Biochemist: How does a nanobody grip a largely helical surface where greasy side chains sit among lysines, arginines and carboxylates? The target is the cytotoxic translational repressor of a Methanomicrobiales toxin-antitoxin stability system.

Target sequence: MKVNIDRRALQYVNDLPEKDRRIVKQHLLKLEDPYTAPDVELLQNGHCRMHIAHSYTAFFDVMPGGIVNILEVMTIEEAHKRYKRFGK

Starting nanobody: EVQLVESGGGLVQPGGSLRLSCAASGRVSGIIGMGWFRQAPGQEREFVALIGVGIGLTDYSDSAKGRFTISRDNAKNTVYLQMNSLKPEDTGVYFCAAHLRGSLNFDYWGQGTQVTVSS

Structural biologist: All structures and binding outcomes here are predictions, with no measurements behind them. Numbering is sequential along each chain, without an antibody scheme. Initially, binder I32, I55 and L57 surround target L29, binder D59 pairs with target R21 and K25, and binder F106 rests against target Q26.

Biochemist: In the binder's CDR3, H99 grazes target Q26 and K30. If H99Y were made, would binding suffer?

Structural biologist: Yes, predicted binding suffers badly. No reliable pose emerges, so crowding by the larger ring is only a guess.

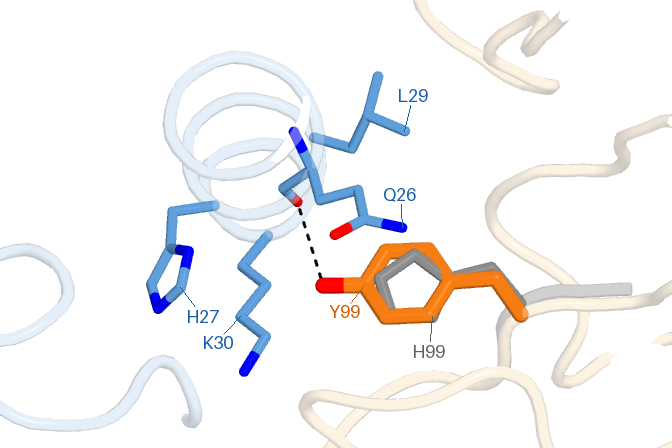
H99Y with target Q26, H27, L29 and K30, showing the old side chain gray, the new one orange and target residues blue. In every panel, a dashed line is a polar contact in that particular model; the text goes by what most predictions agree on, which may be fewer bonds.

Biochemist: The backbone of binder S103 hydrogen-bonds to target K30. Should I expect S103A to leave binding intact, or change it?

Structural biologist: Change it for the better, by prediction, making this mutant the current lead. The backbone bond persists, so the hydroxyl seems dispensable, but the contacts don't explain the gain.

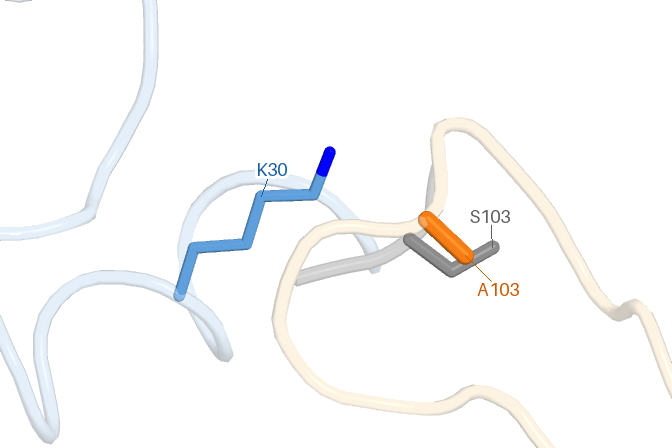
S103A with target K30.

Biochemist: Might F106Q, replacing the CDR3 ring against target Q26, bind more poorly?

Structural biologist: Yes, much poorer binding is expected. Glutamine finds no lasting contact, and binder N105 loses its hydrogen bond to target Q26. The ring probably helps position this loop.

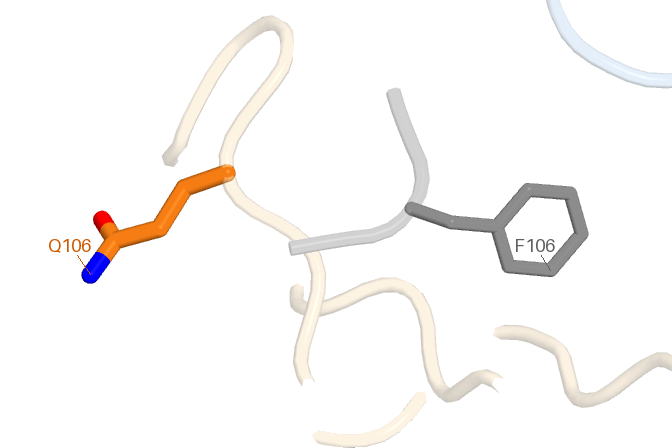
The F106Q site in the binder.

Biochemist: In CDR2, G52 brushes target L29. With G52Y, does the binder hold on any differently?

Structural biologist: Yes, its modelled hold is far weaker, with no convincing placement. There may be no room for a ring where glycine sits.

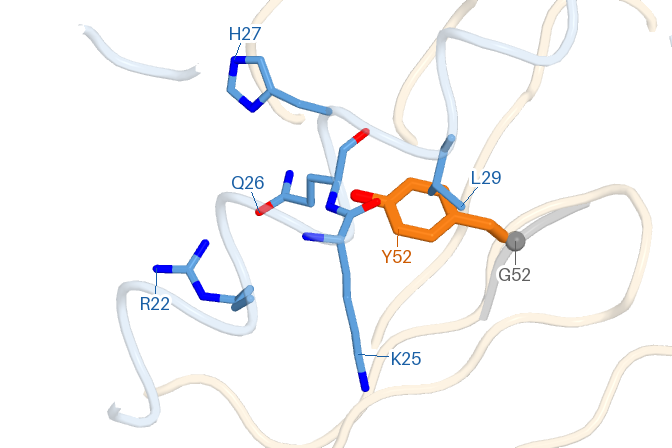
G52Y with target R22, K25, Q26, H27 and L29.

Biochemist: Also in CDR2, G56 has no consistent target contact. Tell me whether G56V gains or loses affinity.

Structural biologist: It gains predicted affinity and becomes the current lead. Valine lightly touches target V3, while binder L57 comes off target L29. Those shifts hardly explain it; perhaps valine restricts the loop usefully.

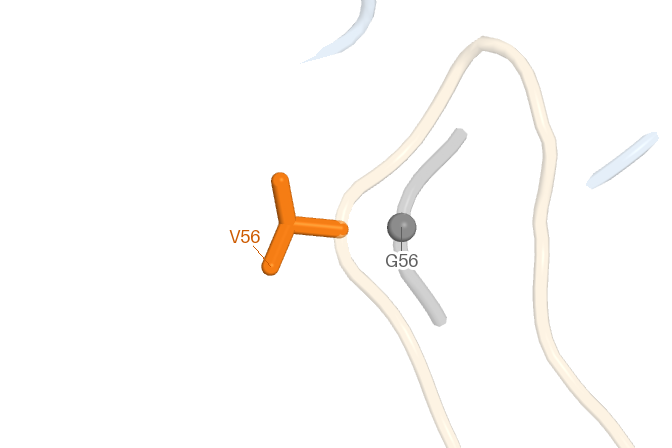
The G56V site in the binder.

Biochemist: CDR3's R101 forms salt bridges with target E32 and D33. Is R101P expected to enhance or reduce affinity?

Structural biologist: It is expected to reduce it sharply. Proline only skims target K30 and T36, and binder N105 loses its bond to target Q26, although other contacts return. Lost charge pairing and a constrained backbone could both contribute.

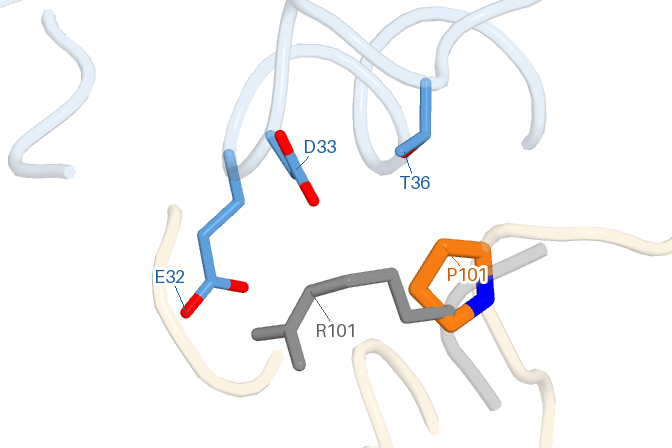
R101P with target E32, D33 and T36.

Biochemist: Binder L104 just reaches target K30. Would binding suffer with L104I?

Structural biologist: No, predicted binding holds about steady, and the current lead stays. Isoleucine makes the same glancing contact, suggesting that branching matters little here.

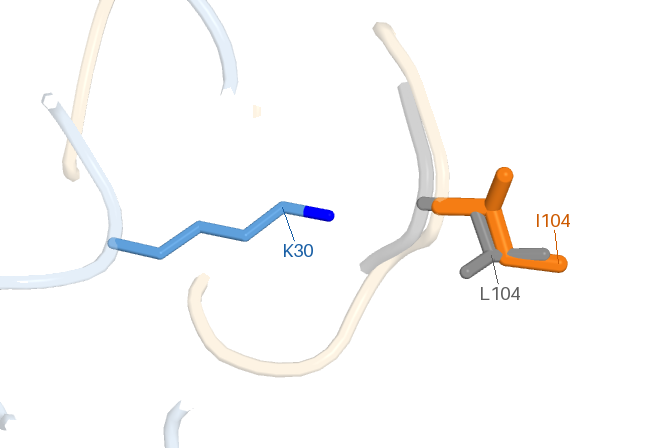
L104I with target K30.

Biochemist: CDR1's I32 lies against target L29 and K30. Does I32K leave binding intact, or change it?

Structural biologist: The computed change is much for the worse. Lysine only grazes target L29, E32 and D33, and among several shifts, binder R101 loses its salt bridge to target E32. Nearby acids apparently cannot compensate for lost hydrophobic packing.

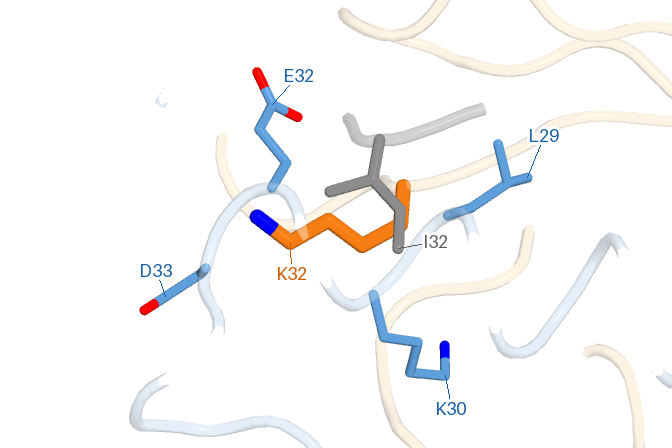
I32K with target L29, K30, E32 and D33.

Biochemist: Next door, binder G33 lightly touches target L29. Might G33D bind more poorly?

Structural biologist: Yes, far poorer binding is expected, with no dependable pose. Burying a carboxylate beside leucine would plausibly be costly.

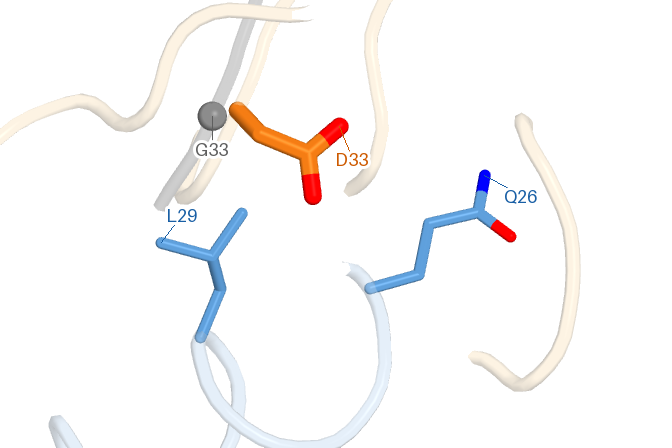
G33D with target Q26 and L29.

Biochemist: CDR2's G54 shares a backbone-to-backbone hydrogen bond with target V3, on a strand. Does G54N hold on any differently?

Structural biologist: Yes, it is predicted to hold on better and becomes the current lead. Asparagine keeps that bond while packing against and hydrogen-bonding to target E32, which likely accounts for the gain.

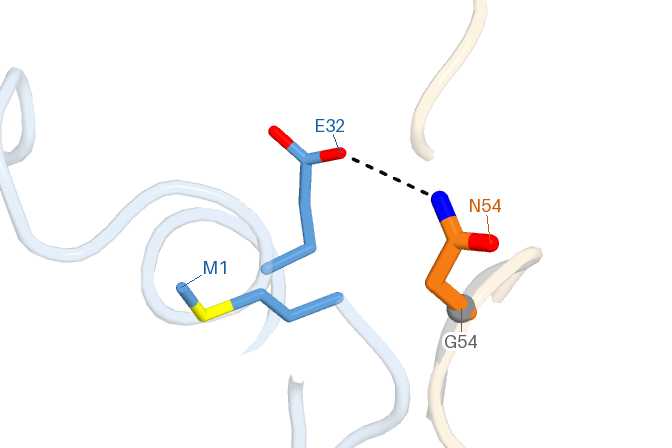
G54N with target M1 and E32.

Biochemist: Binder R101 now lies against target E32 and forms a salt bridge with it. Does R101K gain or lose affinity?

Structural biologist: Neither; computed affinity is about unchanged, so arginine stays. Lysine rests against target D33 instead, without the bridge, suggesting that this particular pairing is dispensable.

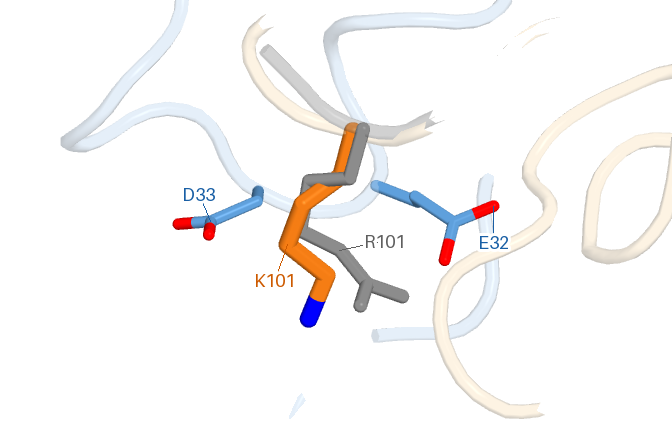
R101K with target E32 and D33.

Biochemist: Back at binder G33, which skims target L29, is G33I expected to enhance or reduce affinity?

Structural biologist: A reduction is expected. Isoleucine packs against target Q26 and L29, but binder I32 loses its contact with that leucine. Since aspartate also fares poorly, I infer that space is tight.

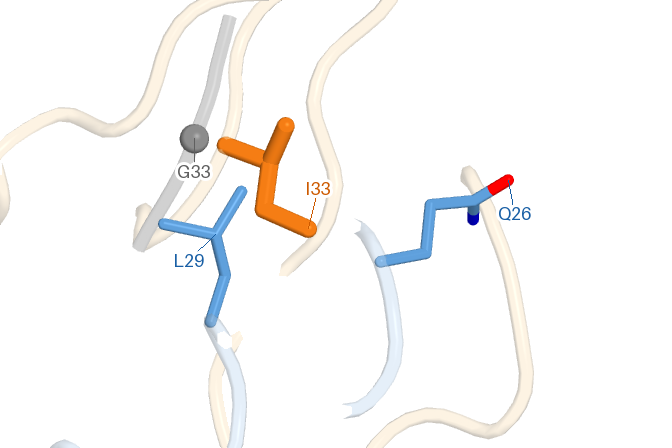
G33I with target Q26 and L29.

Biochemist: CDR2's L50 has only marginal contact with target R22 and Q26. If L50P were made, would binding suffer?

Structural biologist: Yes, severely in the prediction, which yields no trustworthy pose. Proline lacks a backbone NH and may distort the structure supporting CDR2.

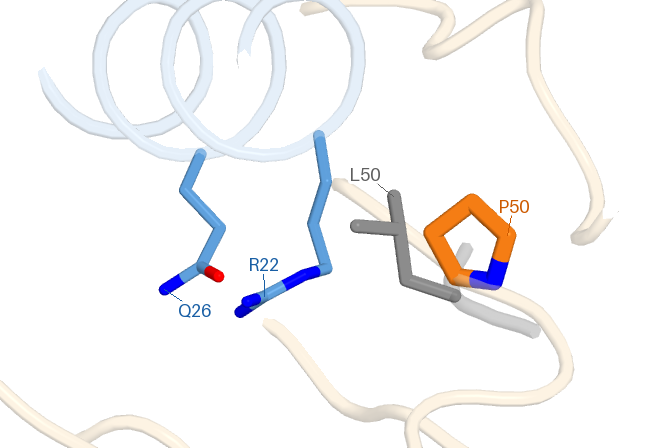
L50P with target R22 and Q26.

Biochemist: Binder I32 now nestles against target L29, K30 and E32. Should I expect I32L to leave binding intact, or change it?

Structural biologist: Expect a change for the worse. Leucine touches the same residues, so the contacts offer no explanation; isoleucine's shape may simply fit better.

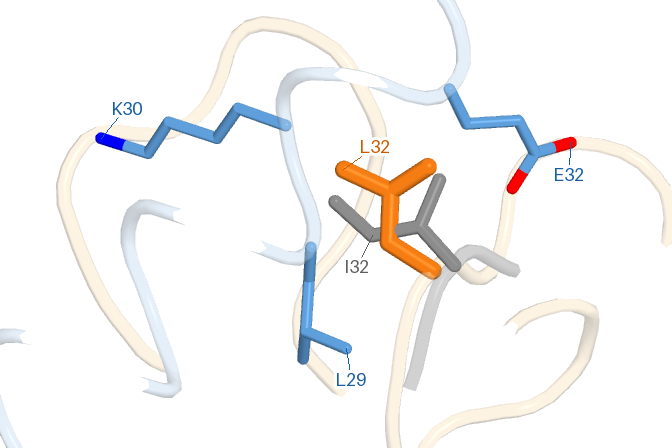
I32L with target L29, K30 and E32.

Biochemist: CDR2's D59 forms salt bridges with target R21 and K25. Might D59E bind more poorly?

Structural biologist: No, similar binding is expected, and aspartate stays. Glutamate keeps both bridges and also leans on target R22. The flexible basic partners probably accommodate its extra length.

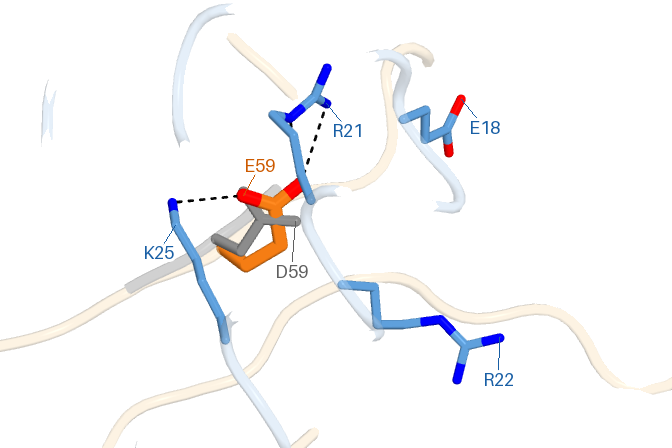
D59E with target E18, R21, R22 and K25.

Biochemist: Binder N54 hydrogen-bonds to target E32 and the backbone of target V3. Does N54D hold on any differently?

Structural biologist: Not really; the modelled hold is similar, and asparagine stays. Aspartate keeps the backbone bond and the packing against target E32, but trades the hydrogen bond there for neighbouring like charges. Packing may therefore matter more than that bond.

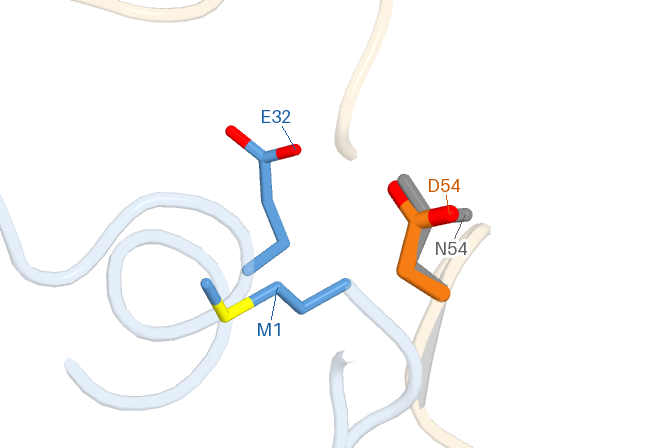
N54D with target M1 and E32.

Biochemist: Binder L57 rests against target K25. Tell me whether L57Q gains or loses affinity.

Structural biologist: It loses a great deal of predicted affinity, and its placement is uncertain. Leucine probably covers the lysine's hydrocarbon stem, a job less suited to a polar amide.

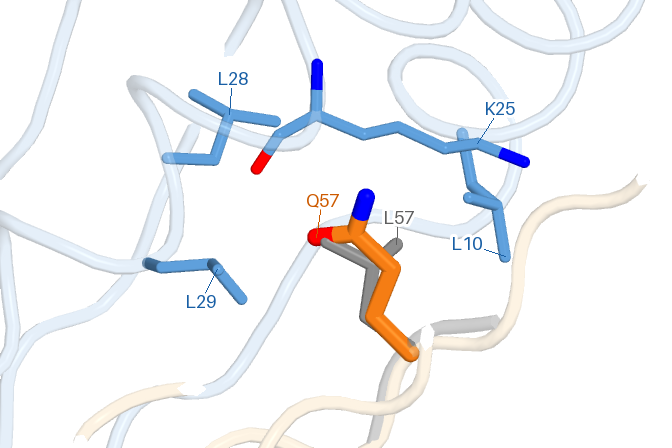
L57Q with target L10, K25, L28 and L29.

Biochemist: Returning to binder D59, paired with target R21 and K25, is D59N expected to enhance or reduce affinity?

Structural biologist: It is expected to reduce it greatly, with no credible pose. Asparagine is about the same size but neutral, so with glutamate tolerated, charge looks decisive.

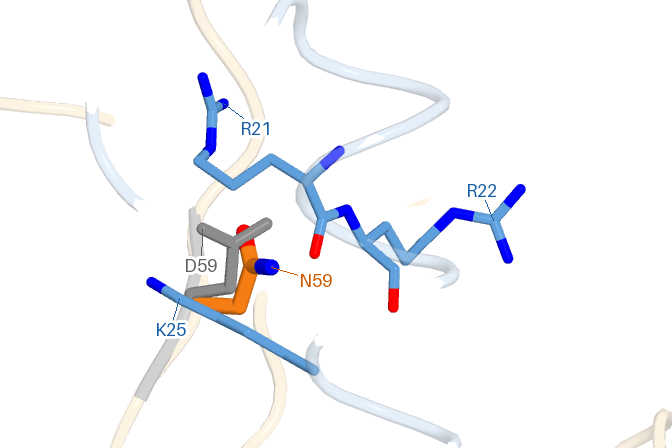
D59N with target R21, R22 and K25.

Biochemist: Which design comes out best overall?

Structural biologist: The one carrying the mutations S103A, G56V and G54N. It is predicted to bind far better than the start, with a confidently modelled interface.

Its sequence: EVQLVESGGGLVQPGGSLRLSCAASGRVSGIIGMGWFRQAPGQEREFVALIGVNIVLTDYSDSAKGRFTISRDNAKNTVYLQMNSLKPEDTGVYFCAAHLRGALNFDYWGQGTQVTVSS

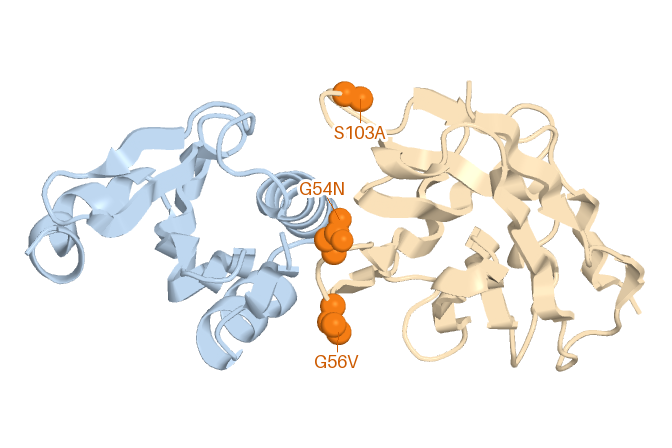
The final complex, with the target pale blue, the binder pale orange and the side chains changed by G54N, G56V and S103A as orange spheres.

Biochemist: So what does this target want from a binder?

Structural biologist: The predictions favor a carboxylate at binder position 59, facing target R21 and K25, alongside hydrophobic packing: isoleucine at 32 against target L29, leucine at 57 against target K25, and phenylalanine at 106 against target Q26. They also favor asparagine or aspartate at binder 54, reaching target E32, and, for less clear reasons, valine at 56 and alanine at 103. Binder 101 accepts arginine or lysine, and 104 leucine or isoleucine. Binder F47, I55, T58, Y60, D62 and N105 also make contacts, but no mutant tests them.

In the binder, the predictions argue against neutralizing 59, putting polar side chains at 32, 57 or 106, and introducing proline at 50 or 101. They also disfavor added bulk at 33, 52 and 99, where light contact with the target apparently does not mean spare room.